Researcher: The target is a Peptidase A9 domain-containing protein from Bacteria, and its sequence reads MSKYNPLWQHLQNNKTDLITLSFDEIKDILGFPIDHSFLNYKKETRIYGYEVKKIFLKEKKIVFVKYEG
The starting binder, an 81-residue minibinder, reads NEEELLEGLSEEDQNMLQGLLIYAAVLGEKLYNAVMRAIKSGDKKAFKKYVKLAAKIANDQDLLNKTDQYLKVFDKAVRAQ

This is the structural model for those sequences.
Amino acid sequence: MSKYNPLWQHLQNNKTDLITLSFDEIKDILGFPIDHSFLNYKKETRIYGYEVKKIFLKEKKIVFVKYEG
Amino acid sequence: NEEELLEGLSEEDQNMLQGLLIYAAVLGEKLYNAVMRAIKSGDKKAFKKYVKLAAKIANDQDLLNKTDQYLKVFDKAVRAQ
Repeated sequence: MSKYNPLWQHLQNNKTDLITLSFDEIKDILGFPIDHSFLNYKKETRIYGYEVKKIFLKEKKIVFVKYEG
Repeated sequence: NEEELLEGLSEEDQNMLQGLLIYAAVLGEKLYNAVMRAIKSGDKKAFKKYVKLAAKIANDQDLLNKTDQYLKVFDKAVRAQ
């Protein structure tokens, strides 16, 4: 389990096919802001049933989709 | 926008560079814009400075230790343009 586990559980509890979260919403869920390492955890996100679809840096949001591996 | 800068990079290199851009955006709009400008202009000296500045602002020793790795990704991204 990584420091991002609260985020993965939030995605699992949501259960929708597509989930969009702002950087601020993610910070609120985690208790800390995302950092440069975030994308190193792509495999962990998929284990929890989601994957990062797109990151909108200008809009400061991330789109997650259900991973049906 | 940033998608064009990632074109031609391996998935691992894309993750590194995009992760840095995420971090810069989290730390401040001015820093994000500065990093983006350095990549678009191919200014390696400026890019190195901004990576180290981000590490200092965030008190992030892991990022500081990886400065050379980010410089290698920078070189690849500039060549892909």
Which part of the target does the binder sit on?

Modeller: A mostly greasy patch with charged edges. The target offers F23, F38, L39 and K42 from helices, K54, I55 and K60 from strands, and P33, I34, D35, H36, L57 and K58 from loops. The binder's helix 2 covers much of it: I22 reaches F23, I34, L39, I55 and L57, while N15 lies against L39 and K42. Near the target's H36 sit the binder's Y23, D60, D62 and L63. All of this is computed, including whether each change helps or hurts binding; no measurement has confirmed any of it.

Researcher: Take Y to H at position 70, in helix 5. Does the mutation compromise recognition of the target?

Modeller: Yes, recognition is predicted to be compromised, so the starting sequence stays the working design. Y70 makes only slight contact with the target's H36, and the replacement H70 can't be placed with confidence. Histidine is smaller and more polar, which may suit this edge less well, but the contacts give little to go on.

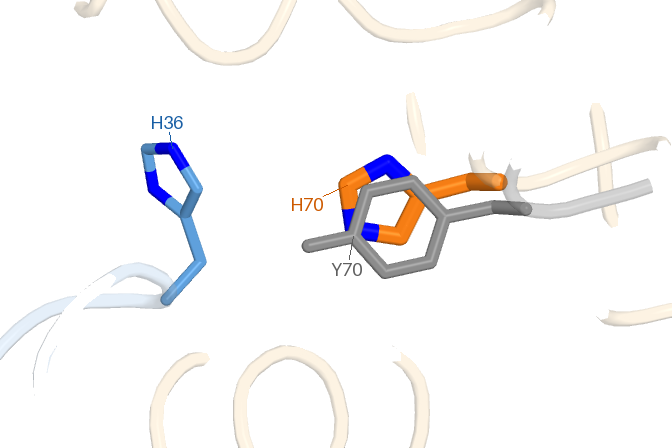
Y to H at position 70, with the old side chain in gray, the new one in orange and the target's H36 in blue. In every panel, a dashed line is a polar contact in that particular model; the text goes by what most predictions agree on, which may be fewer bonds.

Researcher: Next, L to H at position 20, in helix 2. Where does that variant stand relative to the working design?

Modeller: Level with it in predicted binding, so the working design is unchanged. L20 only grazes the target's H36, and H20 does the same. A residue this marginal probably has little to lose when its chemistry changes.

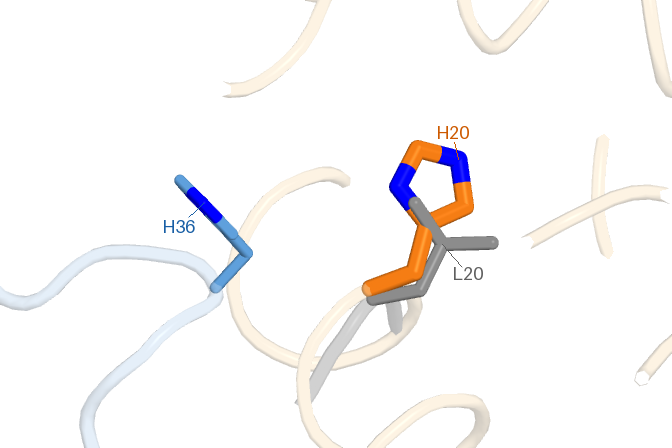
L to H at position 20, near the target's H36.

Researcher: Now two mutations together: I to D at position 22, in helix 2, and D to E at position 60, in a loop. Is the result a stronger or weaker binder?

Modeller: Weaker, by prediction, and not carried forward. I22 is buried among the target's F23, I34, L39, I55 and L57, whereas D60 has an H-bond to H36 and sits near the like-charged D35. Neither new side chain has a reliable position. A charged aspartate in a greasy pocket is a plausible cause, but the two changes aren't separated here.

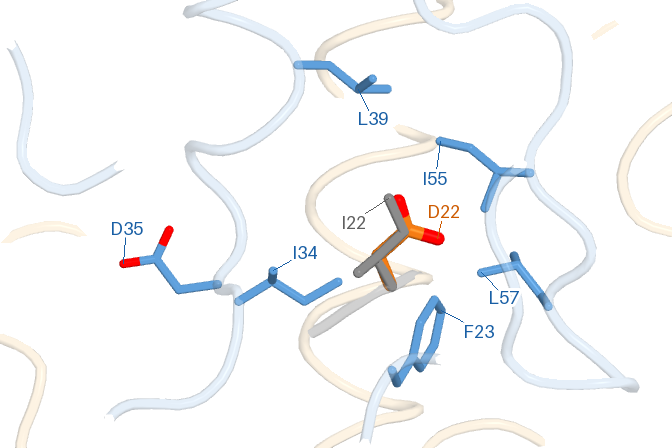
I to D at position 22, laid onto the earlier design's pose, with the target's F23, I34, D35, L39, I55 and L57.

Researcher: Could N to D at position 15, in helix 2, boost binding?

Modeller: Yes, it likely boosts binding, and by a large predicted margin, so D15 joins the working design. N15 packs against the target's L39 and K42 and has an H-bond to K42. D15 keeps the packing and forms a salt bridge with K42 instead. The negative charge facing a lysine is the likely benefit. The binder's E11 also comes to rest on K42, though I22 loses its contact with F23.

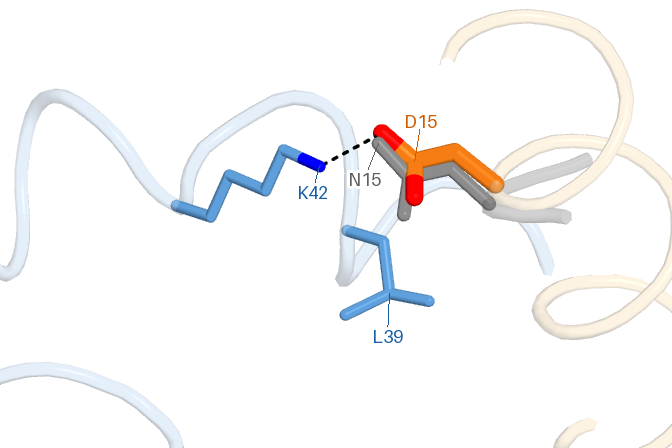
N to D at position 15, beside the target's L39 and K42.

Researcher: For E to R at position 3, in helix 1, which way does binding move?

Modeller: No directional change is predicted, and the working design stands. E3 has a salt bridge with the target's K54; R3 has no lasting contact with the target. Arginine can't pair with a lysine, so the bridge goes, yet its loss seems to cost little, perhaps because it lies at the edge.

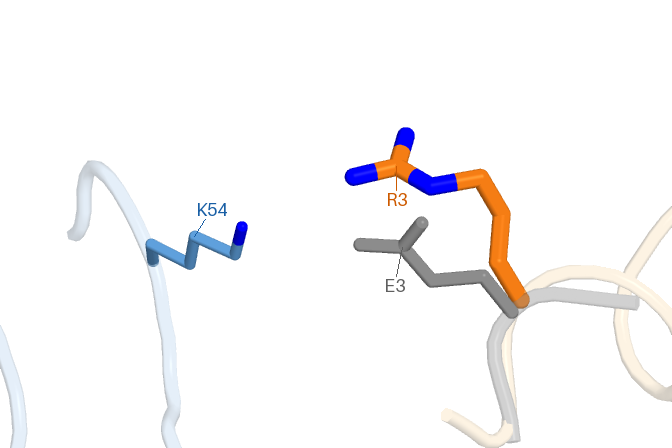
E to R at position 3, with the target's K54.

Researcher: Suppose D15 is swapped for G. Is that an upgrade?

Modeller: No, a large downgrade in predicted binding, so D15 stays. The aspartate's salt bridge with the target's K42 and its packing on L39 and K42 both depend on a side chain. Glycine has none, which probably explains the drop, although its own placement is uncertain.

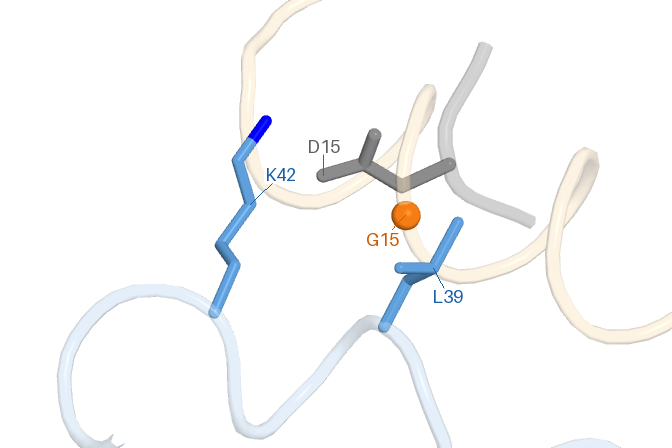
D to G at position 15, beside the target's L39 and K42.

Researcher: Another pair, both in helix 2: E to N at position 11 and A to F at position 25. Do they compromise recognition?

Modeller: No, recognition is predicted to be unaffected, and neither mutation is kept. E11 has a salt bridge with the target's K42, and N11 loses all steady contact. Meanwhile A25, which only brushes the target, becomes an F25 that packs on L57 and K60. The binder's I22 also lets go of L39. Losses and gains may cancel, but the pair can't show what either mutation does alone.

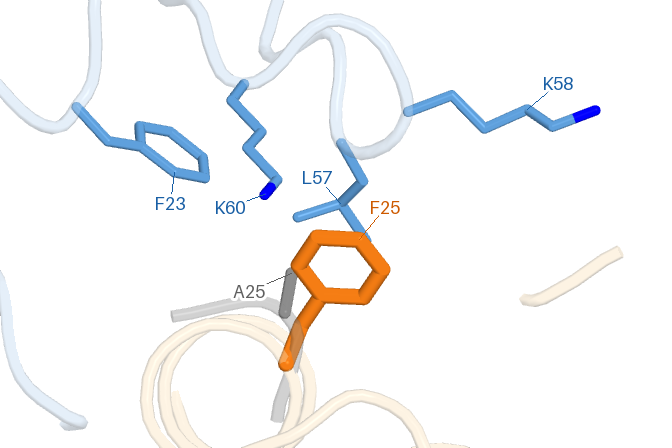
A to F at position 25, with the target's F23, L57, K58 and K60.

Researcher: Y to L at position 23, in helix 2: ahead of the working design, or behind?

Modeller: Well ahead in predicted binding, and L23 is carried forward. Y23 packs on the target's D35 and H36, and so does L23. Elsewhere, the binder's D60 gains an H-bond to H36 while Y70 stops packing there. Leucine is smaller and lacks the aromatic ring, which may fit better, but the contacts don't really account for so large a gain.

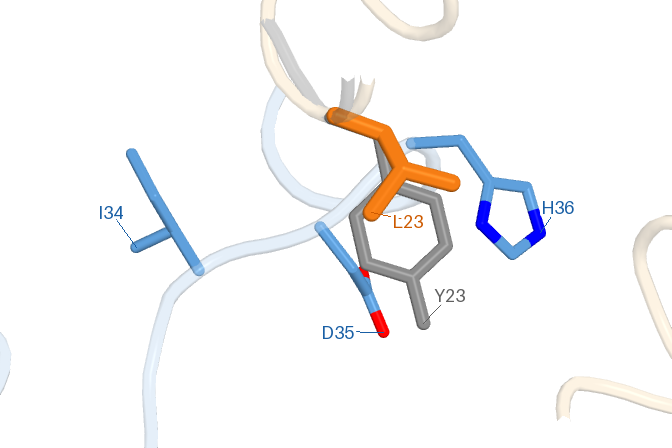
Y to L at position 23, near the target's I34, D35 and H36.

Researcher: And L to K at position 63, in helix 5? Stronger or weaker?

Modeller: Much weaker, by prediction, so L63 stays. It packs on the target's H36, whereas K63 has no dependable position. Replacing a greasy side chain with a long, charged one probably sacrifices that packing.

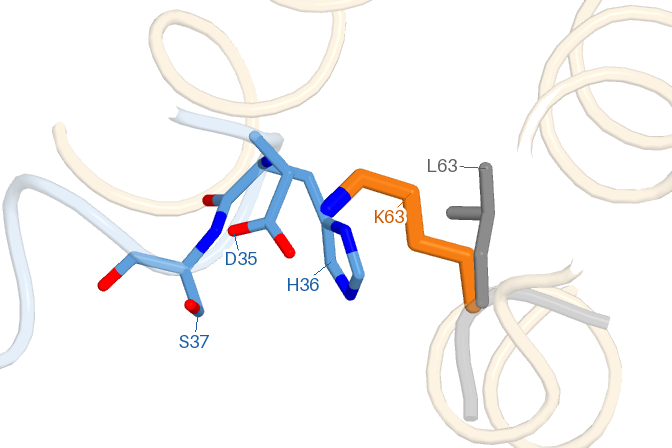
L to K at position 63, laid onto the earlier design's pose, with the target's D35, H36 and S37.

Researcher: Could an uncharged polar residue at the same place, L to Q at position 63, boost binding?

Modeller: No, it likely reduces binding, again by a wide margin, and the working design keeps L63. As with lysine, the leucine's packing on the target's H36 has no reliable replacement. Since Q is neutral, charge alone can't be the problem; polarity is a likelier one.

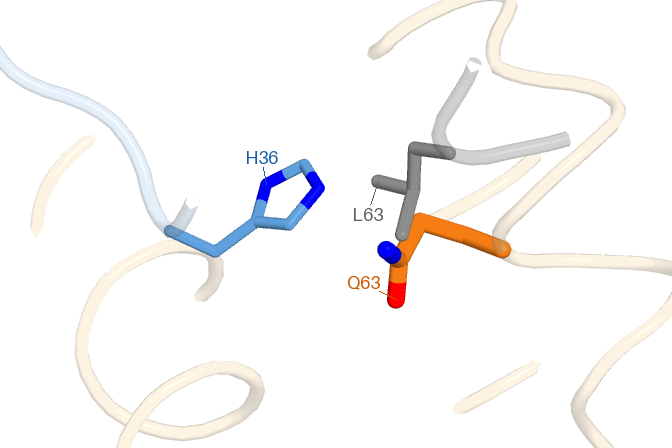
L to Q at position 63, with the target's H36.

Researcher: A gentler mutation, then: I to V at position 22. Which direction does binding take?

Modeller: Downward: predicted binding deteriorates, and I22 is retained. I22 packs on the target's I34, L39, I55 and L57. V22 keeps all of these except L39. Valine is just as greasy but slightly smaller, so it probably fills the pocket less completely.

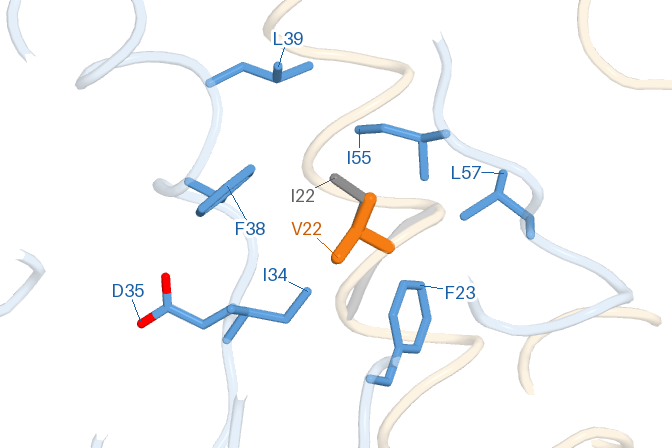
I to V at position 22, among the target's F23, I34, D35, F38, L39, I55 and L57.

Researcher: Suppose E becomes A at position 3 and L becomes N at position 20. Would that pair be an upgrade?

Modeller: No, a large predicted downgrade, and neither is adopted. A3 loses the salt bridge with the target's K54, while N20 brushes H36 just as L20 does. The binder's V26 even gains packing on I34. The contacts don't explain the size of the drop, especially as E3 to R and L20 to H each left predicted binding level. The pair doesn't reveal which mutation is responsible.

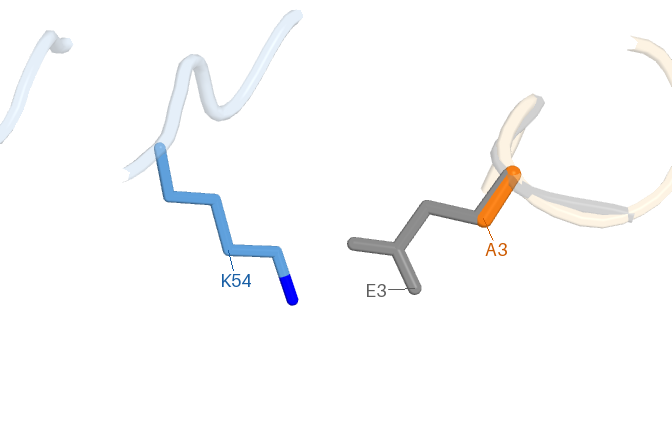
E to A at position 3, with the target's K54.

Researcher: Two mutations in helix 2: Q to E at position 18 and L to E at position 23. Is recognition compromised?

Modeller: No, recognition is predicted to improve, and both become part of the working design. E18 packs on the target's L39, as Q18 does. E23 still packs on D35 and H36, and its side chain adds an H-bond to the backbone of H36, despite sitting near the like-charged D35. The binder's Y70 also packs on H36 and H-bonds to it, while D60 loses its H-bond there. The new polar contacts around H36 may be what helps, but the two mutations aren't tested apart.

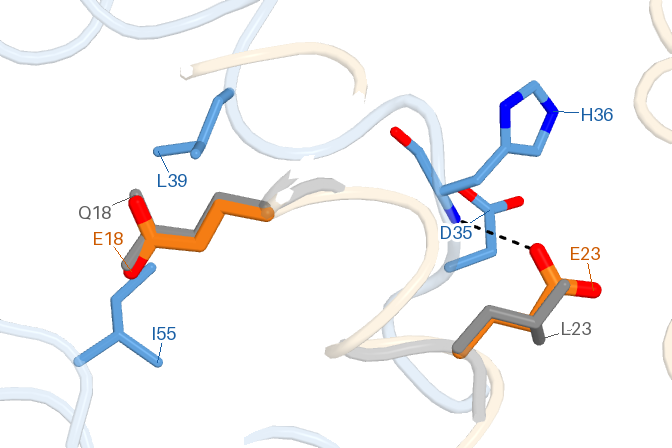
Q to E at position 18 and L to E at position 23, with the target's D35, H36, L39 and I55.

Researcher: Where does Y to A at position 32, in helix 3, stand against the working design?

Modeller: Level, by prediction, so Y32 simply stays. It packs on the target's L57 and K58, and A32 is too small to keep a steady contact. The binder's E18 picks up packing on I55. The tyrosine's contact looks peripheral enough to lose.

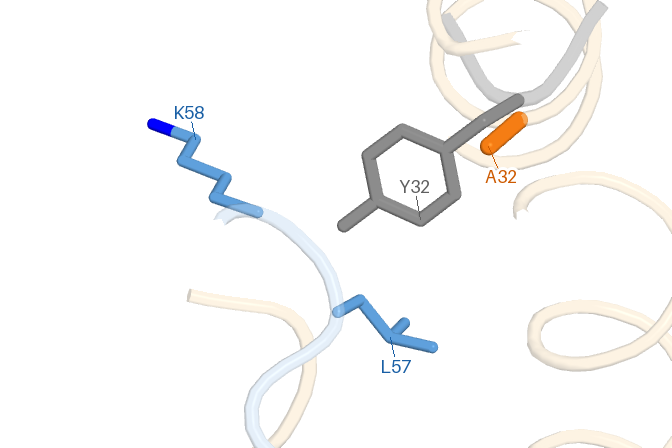
Y to A at position 32, with the target's L57 and K58.

Researcher: D60 sits near a like charge. If it became Q, would the binder be stronger or weaker?

Modeller: Weaker, by prediction, and D60 is kept. That's surprising from the local contacts: Q60 removes the clash of charge, H-bonds to the target's D35 and packs on H36, and E23 gains an H-bond to H36. However, the binder's Y70 loses both its H-bond to H36 and its packing there, which may outweigh the gains.

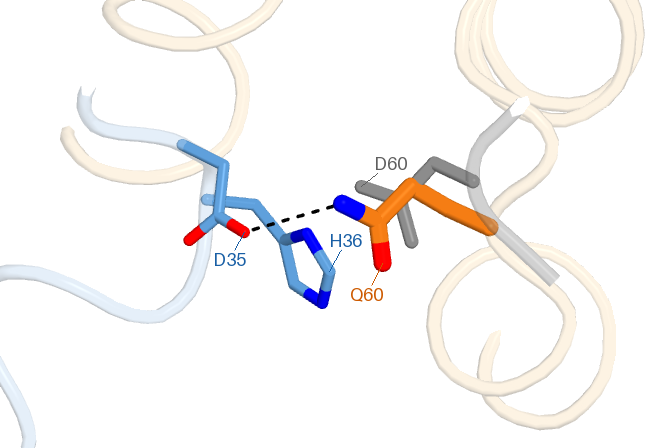
D to Q at position 60, with the target's D35 and H36.

Researcher: Could V to F at position 26, in helix 2, boost binding by filling more space?

Modeller: No, it likely reduces binding, and by a lot, so V26 remains. V26 packs on the target's F23; F26 touches F23, K27 and P33, and the binder's I22 also reaches F23. More contact doesn't bring better predicted binding here. The bulky ring may be too large for the space, though the contacts don't show that directly.

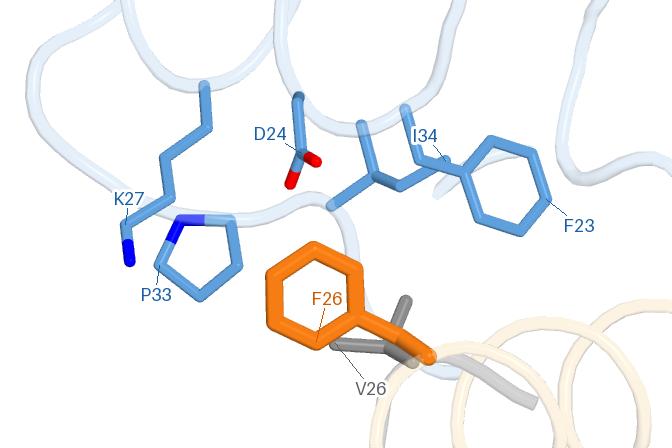
V to F at position 26, with the target's F23, D24, K27, P33 and I34.

Researcher: Back to position 63, this time L to W, which is large and aromatic. Which way does binding go?

Modeller: Sharply downward, by prediction, and L63 holds its place. W63 still packs on the target's H36, and E23 gains an H-bond to H36. But D62 and Y70 lose theirs to H36, and the backbone of A25 loses its H-bond to K60. Tryptophan's size probably disturbs the neighboring contacts.

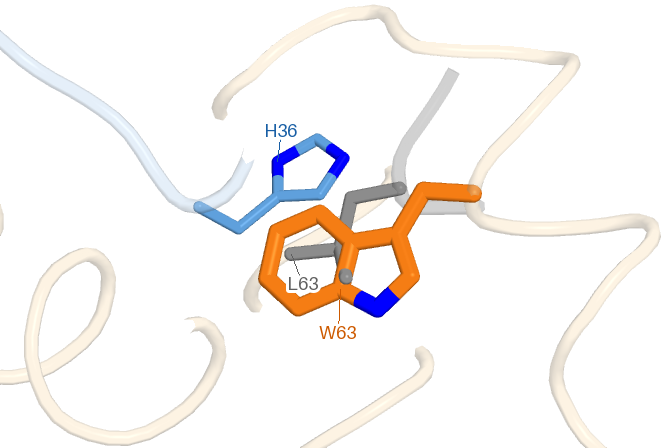
L to W at position 63, with the target's H36.

Researcher: Suppose L becomes R at position 21, in helix 2. Upgrade or not?

Modeller: No, a downgrade in predicted binding, so L21 stays. Both L21 and R21 pack on the target's L57, but with R21 the binder's E2 leaves L57 and the A25 backbone loses its H-bond to K60. A charged arginine is probably a poorer partner for a leucine.

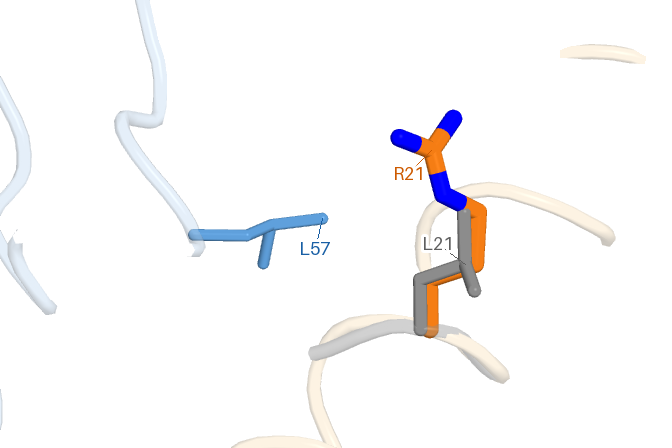
L to R at position 21, with the target's L57.

Researcher: So which design ends up best overall?

Modeller: The working design with D15, E18 and E23, predicted to bind far better than the start. Its sequence is NEEELLEGLSEEDQDMLEGLLIEAAVLGEKLYNAVMRAIKSGDKKAFKKYVKLAAKIANDQDLLNKTDQYLKVFDKAVRAQ

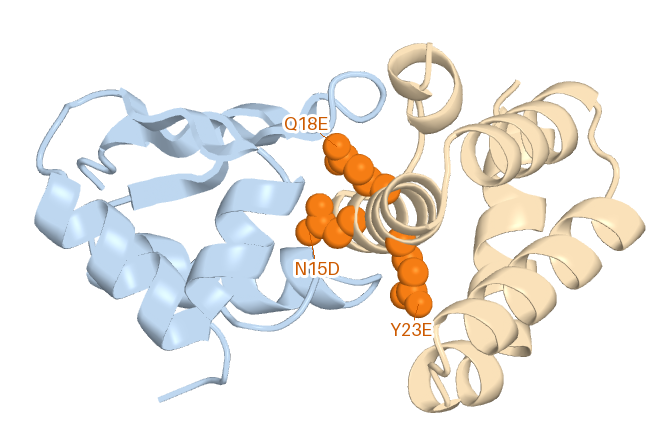
The whole final complex, with the target in pale blue, the binder in pale orange and the side chains that differ from the start as orange spheres.

Researcher: What does this target want from a binder?

Modeller: The predictions favor a greasy core with well-placed charge around it. At position 22, isoleucine suits the pocket formed by the target's I34, L39, I55 and L57; even valine falls short. Leucine is favored at position 21, against L57, and at position 63, against H36, where lysine, glutamine and tryptophan all fare much worse. Position 26 wants a modest valine against F23, not a phenylalanine.

For charge, the clearest lesson is an acid at position 15 facing K42: aspartate beats asparagine, and glycine is far worse. Near H36, position 23 does better without tyrosine. Glutamate there looks favorable, but it arrived together with E18, so the credit is shared. Keeping D60 and Y70 is also favored over the replacements tried.

Other positions are more forgiving. Y32 can shrink to alanine, and E3 or L20 can each tolerate a change, though one pairing of changes there is costly. Above all, avoid polar or oversized side chains where a snug greasy one already fits, and don't assume that more contacts mean better binding.